# Substitutions in a minibinder against Cse60

The target was sporulation protein Cse60 from Ligilactobacillus.

Target sequence: MIQVKEFSDTFFYSRETRKSSGQSLEKNINQFLKDNPDITLIDIKYSQAINGCTDDIDSTSHALVIYEVNGNESN

Starting binder sequence: SLSFFELNFEDISLRATLQRDGDKKYLTVNVDGKEFIIPIKDDVEDVVEEIIDILKDGGFEIDDEDMLFFALEFGMESLLAILKILQ

The predicted pose of the binder on its target:
Amino acid sequence: MIQVKEFSDTFFYSRETRKSSGQSLEKNINQFLKDNPDITLIDIKYSQAINGCTDDIDSTSHALVIYEVNGNESN
Amino acid sequence: SLSFFELNFEDISLRATLQRDGDKKYLTVNVDGKEFIIPIKDDVEDVVEEIIDILKDGGFEIDDEDMLFFALEFGMESLLAILKILQ
């Protein structure tokens, strides 16, 4: 059975403070795959919007992880 | 599979799309409606340098190349991380 899971994240970096915030979206995808070893990854559709200037960078990202729940019955 | 990042950095706007054609992996970079094809390299800095060269050849003024490099590197690292998961 084909299923889809959505992941999203935001990122911000300020040059003035040299601070960043946000989480790694790929880390969350990897954790999901690790927690669900019986699924088969089919595809990932990834999109990211990055806006920046001299002072800072922000990013919004989305991923649709398309997978199959293991249908390896005794076929 | 269609995976991409869009970058708006001051007056610069581009989209970088990950393309796969058989065993070949490359980036399609669209700037001002023009498309450029860049081979995917393991060294992200080399790919980002090519994008910056394309922008300079196109006559774009880059006020802060270090911040632009950081933004492009961030986008490229994200795309490569996704590609690695798919392998």
């Amino acid at each position: 059975m084909i299923q889809v899971k959505e992941f999203s994240d935001t990122f911000f970096y300020s040059r003035e403070t040299r601070k960043s915030s946000g989480q790694s979206l790929e880390k969350n995808i990897n954790q999901f795959l690790k927690d669900n070893p019986d699924i088969t990854l089919i595809d990932i559709k990834y999109s990211q919007a990055i806006n920046g200037c001299t002072d800072d960078i922000d990013s919004t990202s989305h991923a649709l992880v398309i997978y199959e729940v293991n249908g390896n019955e005794s076929n | 599979s269609l995976s991409f990042f869009e970058l708006n950095f001051e007056d610069i706007s581009l989209r970088a799309t990950l393309q796969r054609d058989g065993d070949k992996k490359y980036l399609t970079v669209n700037v001002d409606g023009k498309e450029f094809i860049i081979p995917i390299k393991d060294d992200v800095e080399d790919v980002v340098e090519e994008i910056i060269d394309i922008l300079k050849d196109g006559g774009f003024e880059i006020d802060d190349e270090d911040m632009l490099f950081f933004a492009l590197e961030f986008g490229m690292e994200s795309l490569l991380a996704i590609l690695k998961i798919l392998q």

All structures were modeled rather than measured, so every effect on binding described here is a prediction.

## E6D, E10N and T28V

E6D, E10N and T28V left predicted affinity about level with the starting design, which remained the template (the best design so far). Binder positions 6 and 10 kept their backbone hydrogen bonds to target Q48, I50 and G52, although N10 lacked the glutamate's bond to the target T54 backbone. Position 28 made no lasting target contact.

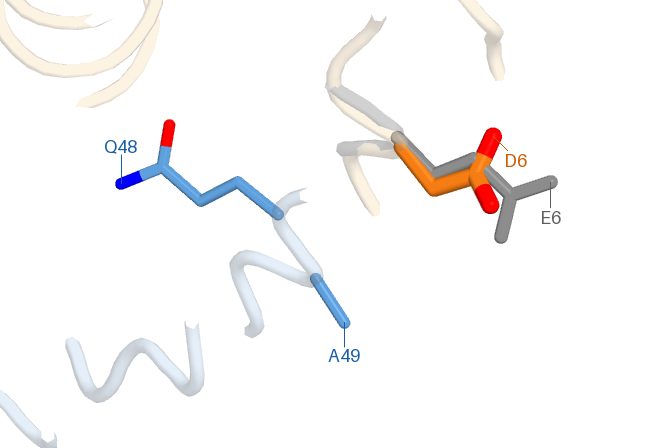
E6D beside target Q48 and A49, with the old side chain in gray, the new in orange and target residues in blue. Dashes in these pictures mark polar contacts in a single prediction; the text counts only contacts that most of the models share.

## F4Y and E6D

Pairing F4Y with E6D produced no appreciable predicted change. Y4, like phenylalanine, lay against target S47 and hydrogen-bonded through its backbone to target Y46 and Q48. D6 also retained its backbone bonds. Such strand pairing uses main-chain atoms, which may explain the tolerance.

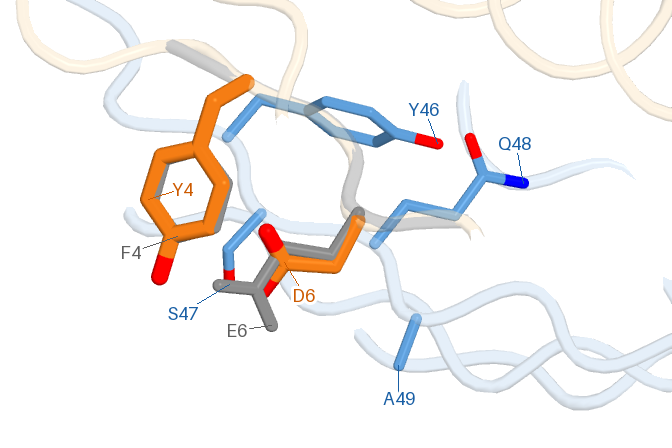
F4Y and E6D with target Y46, S47, Q48 and A49.

## S3V and L79R

Predicted affinity fell with S3V and L79R. Binder S3 had touched target Y46 and hydrogen-bonded to the backbone of target I44 and Y46, whereas V3 held no stable contact. R79 still reached Y46, but binder F4 lost its backbone pairing. This end of the strand appeared to loosen, though either substitution could have been responsible.

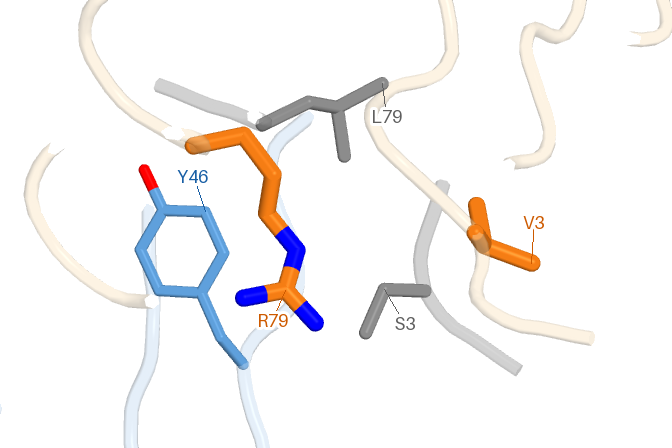
S3V and L79R near target Y46, with the old binder overlaid on the new pose.

## F4Y, F74I and S78G

F4Y, F74I and S78G together gave a predicted gain, and this candidate became the template. In the binder's second helix, I74 kept the contact with target F11 and exchanged target S59 for I57. G78 only grazed target Y46, which serine had touched, and Y4 preserved the strand contacts.

Because F4Y had made little difference alongside E6D, the helix substitutions were the likelier source. Smaller residues may have seated the helix better against this hydrophobic surface.

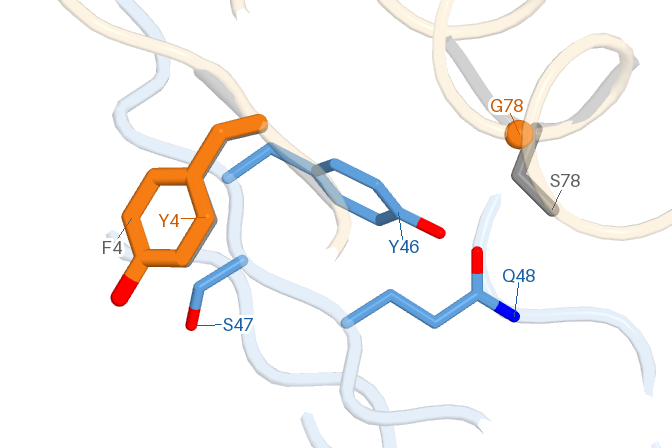
F4Y and S78G with target Y46, S47 and Q48.

## Y4F and E10N

With Y4F and E10N, predicted affinity held steady. Binder position 4 kept its contacts with target Y46, S47 and Q48, and position 10 with target G52 and C53, while binder I85 lost touch with target N30. The tyrosine hydroxyl appeared dispensable.

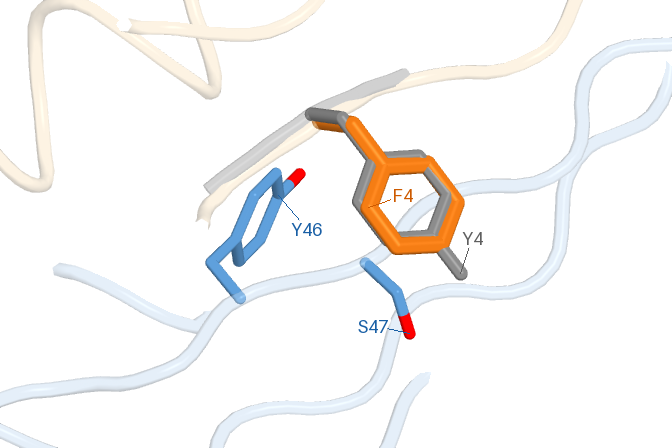
Y4F beside target Y46 and S47.

## F5L and M67Y

A large predicted loss followed F5L and M67Y. L5 still touched target Q48 and I50. Binder M67 had nestled among target Y13, R15, T54, D56 and I57; tyrosine gave up D56, reached C53 and D55, and hydrogen-bonded to the D55 backbone. Binder D64 lost contact with target T54.

A rigid ring may have fitted this site less well than flexible methionine despite the new bond, but F5L could also have contributed.

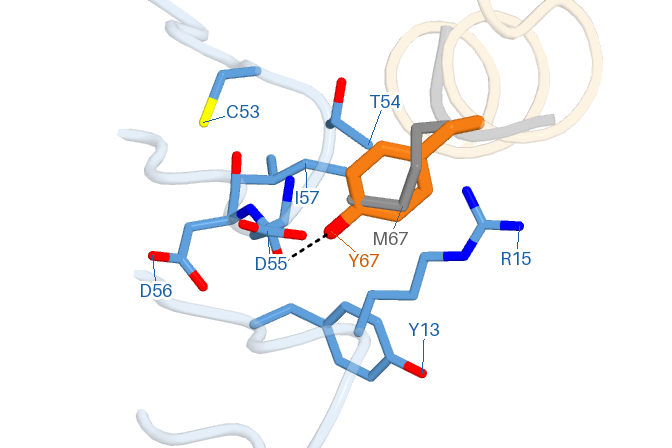
M67Y among target Y13, R15, C53, T54, D55, D56 and I57.

## Y4I, A81F and I85V

The combination of Y4I, A81F and I85V was roughly neutral for predicted affinity. I4 kept its backbone pairing but no longer touched target S47. V85 retained target I44 while withdrawing from target E26, I29 and N30, the same residues that F81 now covered; A81 had reached only E26. The larger side chain plausibly compensated for the smaller one a helical turn away.

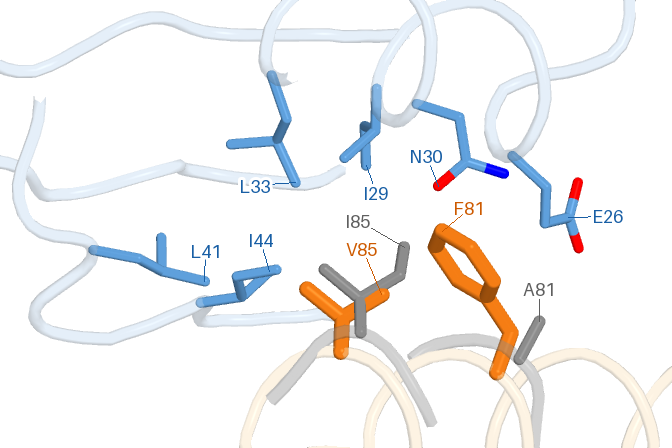
I85V and A81F with target E26, I29, N30, L33, L41 and I44.

## S1N, Y4F and F9H

S1N, Y4F and F9H lowered predicted affinity. N1 lacked the serine's hydrogen bond to target D43, and the more polar H9 touched target C53 but no longer G52. F4 kept the tyrosine's contacts and had been tolerated earlier, so the cost probably arose at binder position 1, position 9 or both.

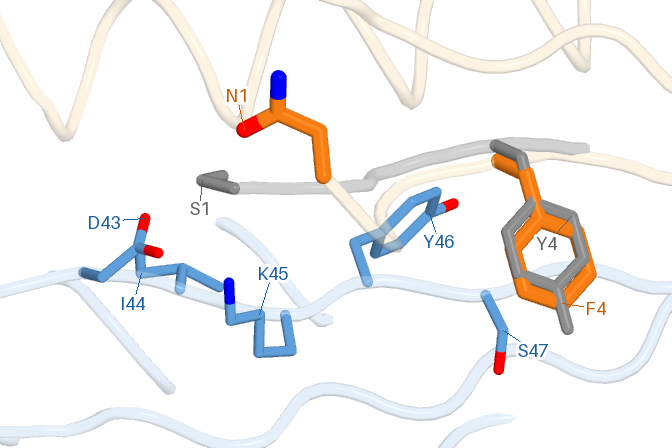
Y4F and S1N alongside target D43, I44, K45, Y46 and S47.

## F5L, N8Q and L79N

The candidate carrying F5L, N8Q and L79N showed a predicted loss. L5 and Q8 preserved their contacts along the target strand, and N79 still touched target Y46 while adding a hydrogen bond to target Q48. However, binder S1 and S3 lost their bonds to target D43 and Y46. The binder's N-terminus may have been less well anchored, although no single cause was isolated.

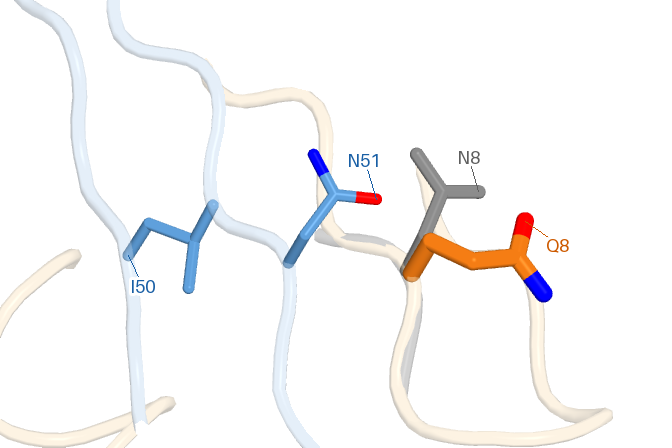
N8Q beside target I50 and N51.

## F9L and D64F

Predicted affinity fell sharply with F9L and D64F, and the complex could not be modeled reliably. In the template, binder F9 lay against target G52 and C53, while binder D64 touched target T54 and formed a salt bridge with target R15. Phenylalanine cannot supply that charge, and leucine lacks a flat ring, so either change could have mattered.

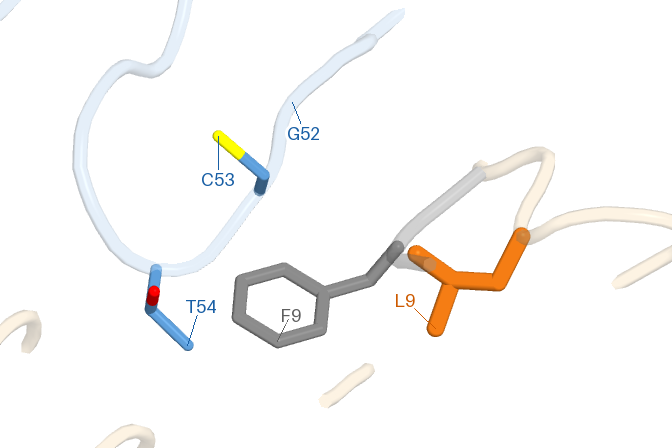
F9L with target G52, C53 and T54.

## S3I and K84R

Predicted affinity rose with S3I and K84R, making this candidate the new template. R84 formed a salt bridge with target E26, where lysine had made no lasting contact, perhaps owing to arginine's longer reach. I3 lost the serine's hydrogen bond to target Y46 but still rested against that residue. Binder L2 now paired with the Y46 backbone, and binder S1 gained a bond to the target I44 backbone.

The contributions could not be separated. Since the similar S3V had accompanied a loss alongside L79R, hydrophobicity at position 3 was not evidently sufficient.

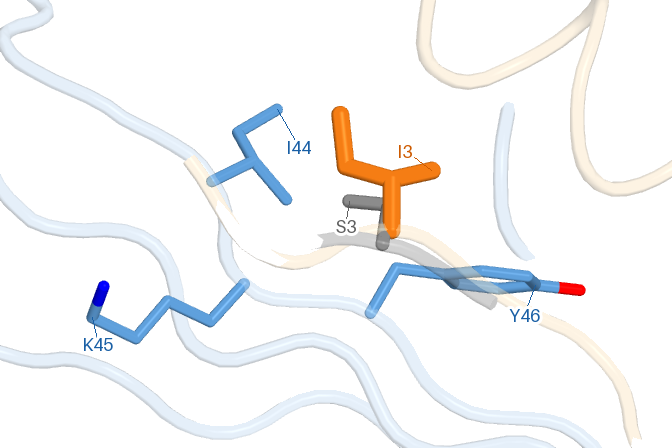
S3I beside target I44, K45 and Y46.

## E6D, E49D and F70K

Little changed in predicted affinity after E6D, E49D and F70K. D6 maintained strand pairing, position 49 stayed outside the interface, and binder E10 lost its bond to target T54. K70 touched target Y13 and I57 as phenylalanine had, probably through the hydrocarbon portion of its side chain.

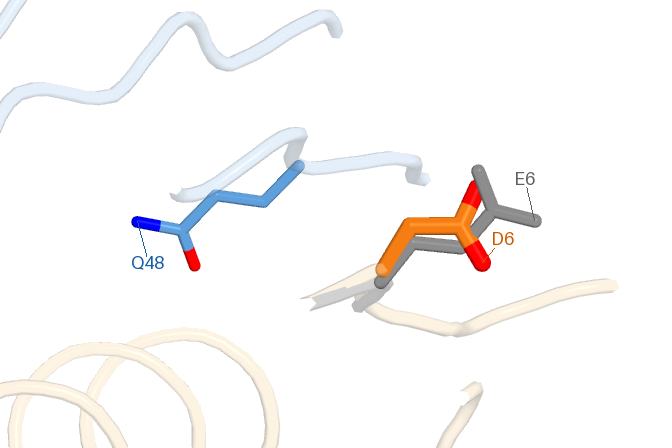
E6D next to target Q48.

## E6D and I40V

E6D with I40V brought neither a clear predicted gain nor a loss. D6 again paired with target Q48 and I50, and binder loop position 40 had no persistent target contact as either residue.

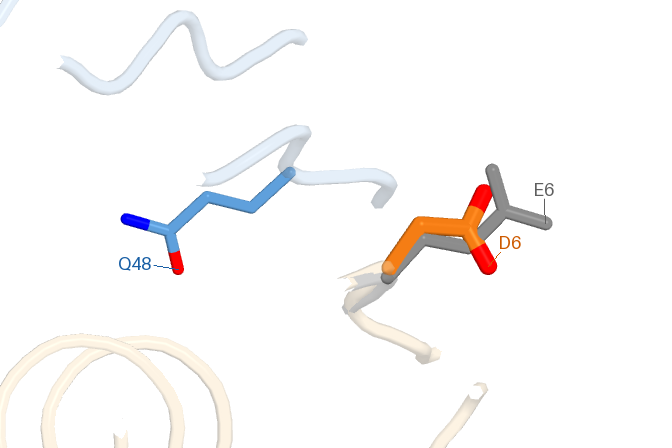
The E6D substitution and target Q48.

## F70K and L79Q

F70K and L79Q left predicted affinity essentially unchanged. K70 again preserved contact with target Y13 and I57, while Q79 only brushed target Y46. Close leucine contact there thus seemed unnecessary, and polarity at position 79 alone could not explain the earlier losses involving arginine and asparagine.

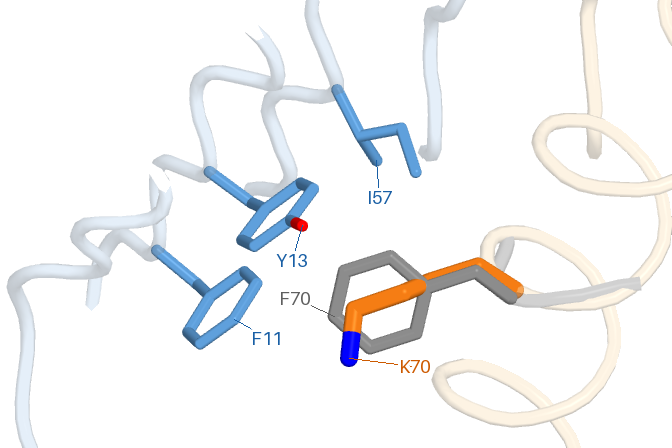
F70K with target F11, Y13 and I57.

## E6D and E50D

Predicted affinity was similar after E6D and E50D. D6 kept its backbone bonds, and position 50, in the binder's first helix, did not engage the target. Binder E10 lost its hydrogen bond to target T54 at no apparent cost.

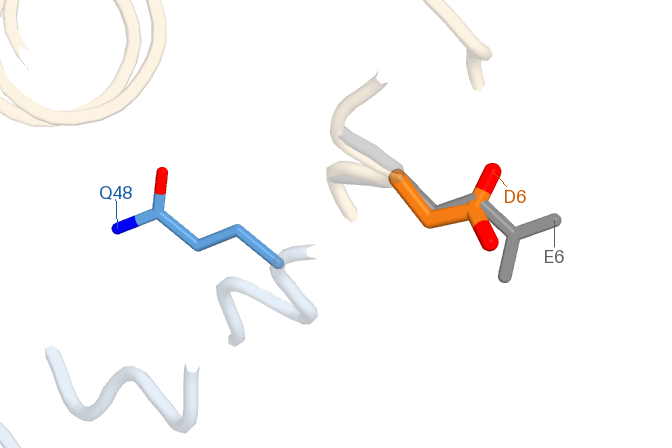
Target Q48 beside the E6D substitution.

## E10N and L79Q

Combining E10N with L79Q had a negligible predicted effect. N10 retained target G52 and C53 but not the bond to T54, and Q79 largely withdrew from target Y46. Both weakened contacts appeared peripheral.

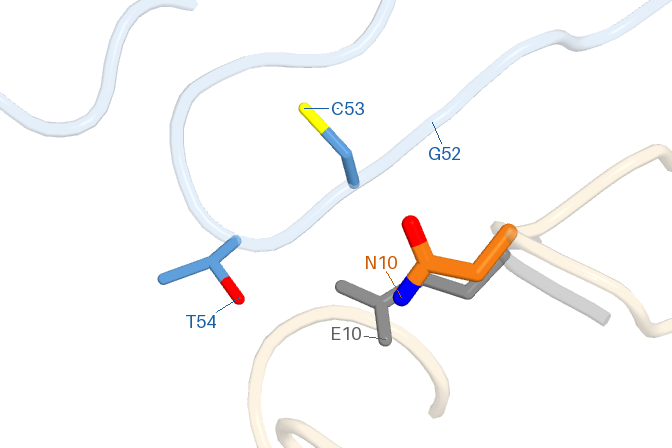
E10N with target G52, C53 and T54.

## L2Y, F5Y and F9L

L2Y, F5Y and F9L resulted in a large predicted loss. Each residue kept its target partners: Y46 for position 2, Q48 and I50 for position 5, and G52 and C53 for position 9. Binder S1 lost its bonds to target D43 and I44, and binder D64 left target T54, although binder N8 gained a bond to target N51.

These shifts did not clearly explain the size of the loss. Every candidate replacing F5 or F9 had fared worse, suggesting that both phenylalanines mattered, though neither was changed alone.

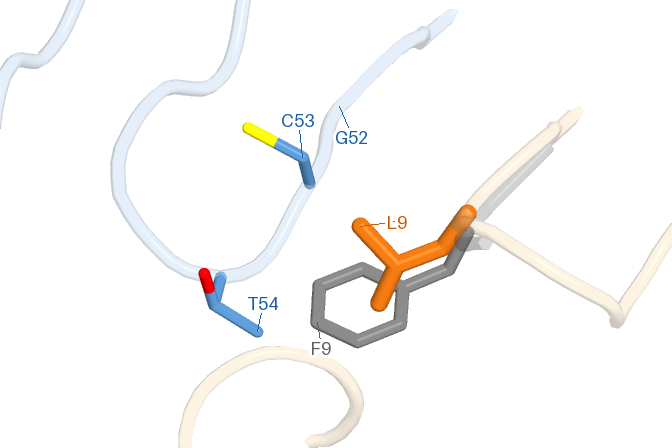
F9L beside target G52, C53 and T54.

## E10N, N30T and E61K

No clear predicted change accompanied E10N, N30T and E61K. Binder positions 30 and 61 stayed out of the interface. N10 again lacked the bond to target T54, while binder N8 gained one to target N51.

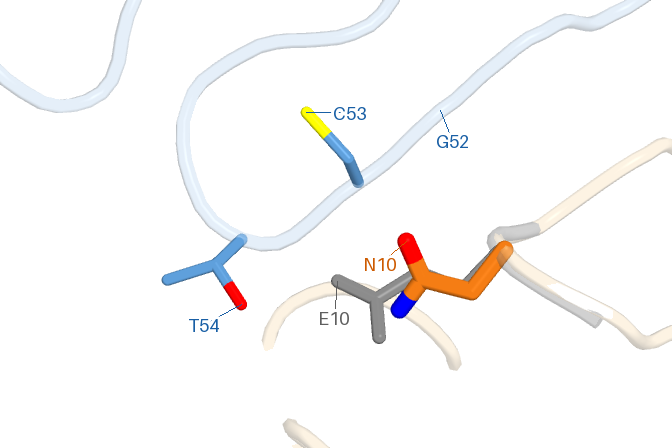
E10N near target G52, C53 and T54.

## E10N and F70K

With E10N and F70K, predicted affinity stayed near that of the template. N10 kept only its backbone pairing with target G52, losing C53 and T54, while K70 still lay against target Y13 and I57. The backbone interaction seemed sufficient at position 10.

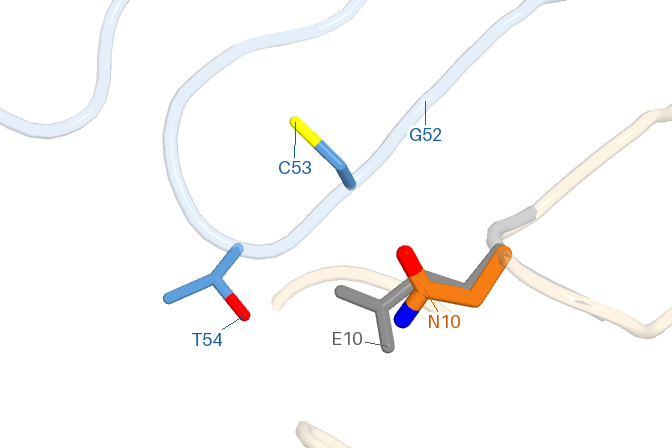
The E10N substitution with target G52, C53 and T54.

## The final design

The best design carried F4Y, F74I and S78G, followed by S3I and K84R. Its predicted affinity exceeded that of the starting design, and its interface was modeled with confidence.

Final binder sequence: SLIYFELNFEDISLRATLQRDGDKKYLTVNVDGKEFIIPIKDDVEDVVEEIIDILKDGGFEIDDEDMLFFALEIGMEGLLAILRILQ

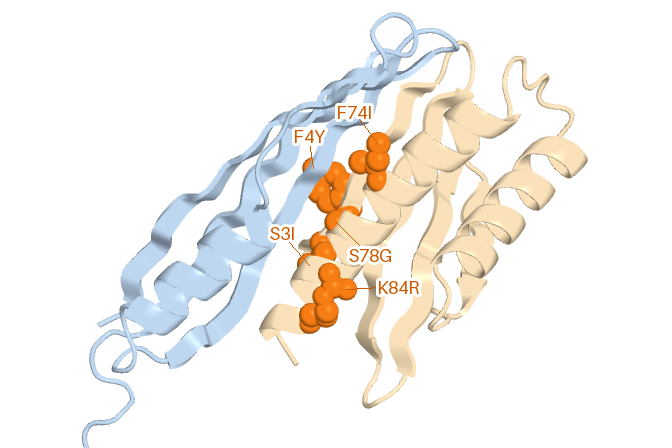
The final complex, with the target in pale blue, the binder in pale orange and side chains differing from the start as orange spheres.

## What the predictions favor

The predictions favored a binder strand paired with target Y46 through G52 by the backbones of positions 2, 4, 6, 8 and 10. Positions 4, 6 and 10 tolerated the side chains tried. The evidence, all from combined substitutions, supported keeping phenylalanine at position 5 against target Q48 and I50 and at position 9 against G52 and C53, with serine at position 1 bonding to target D43 and I3 against target Y46.

Along the binder's second helix, the favored arrangement placed flexible M67 near target Y13 and I57, I74 against target F11 and I57, and glycine at position 78. Hydrophobic residues at positions 81, 82, 85 and 86 covered the surface around target I29 and I44, while position 70 accepted lysine and position 79 glutamine. Complementary charges flanked this surface, with binder D64 facing target R15 and binder R84 facing target E26.

The predictions argued for avoiding replacement of F5 or F9, aromatic residues at positions 64 and 67, and changes that detach the binder's N-terminus. New hydrogen bonds also appeared in candidates with predicted losses, so an added bond was not by itself a sign of improvement.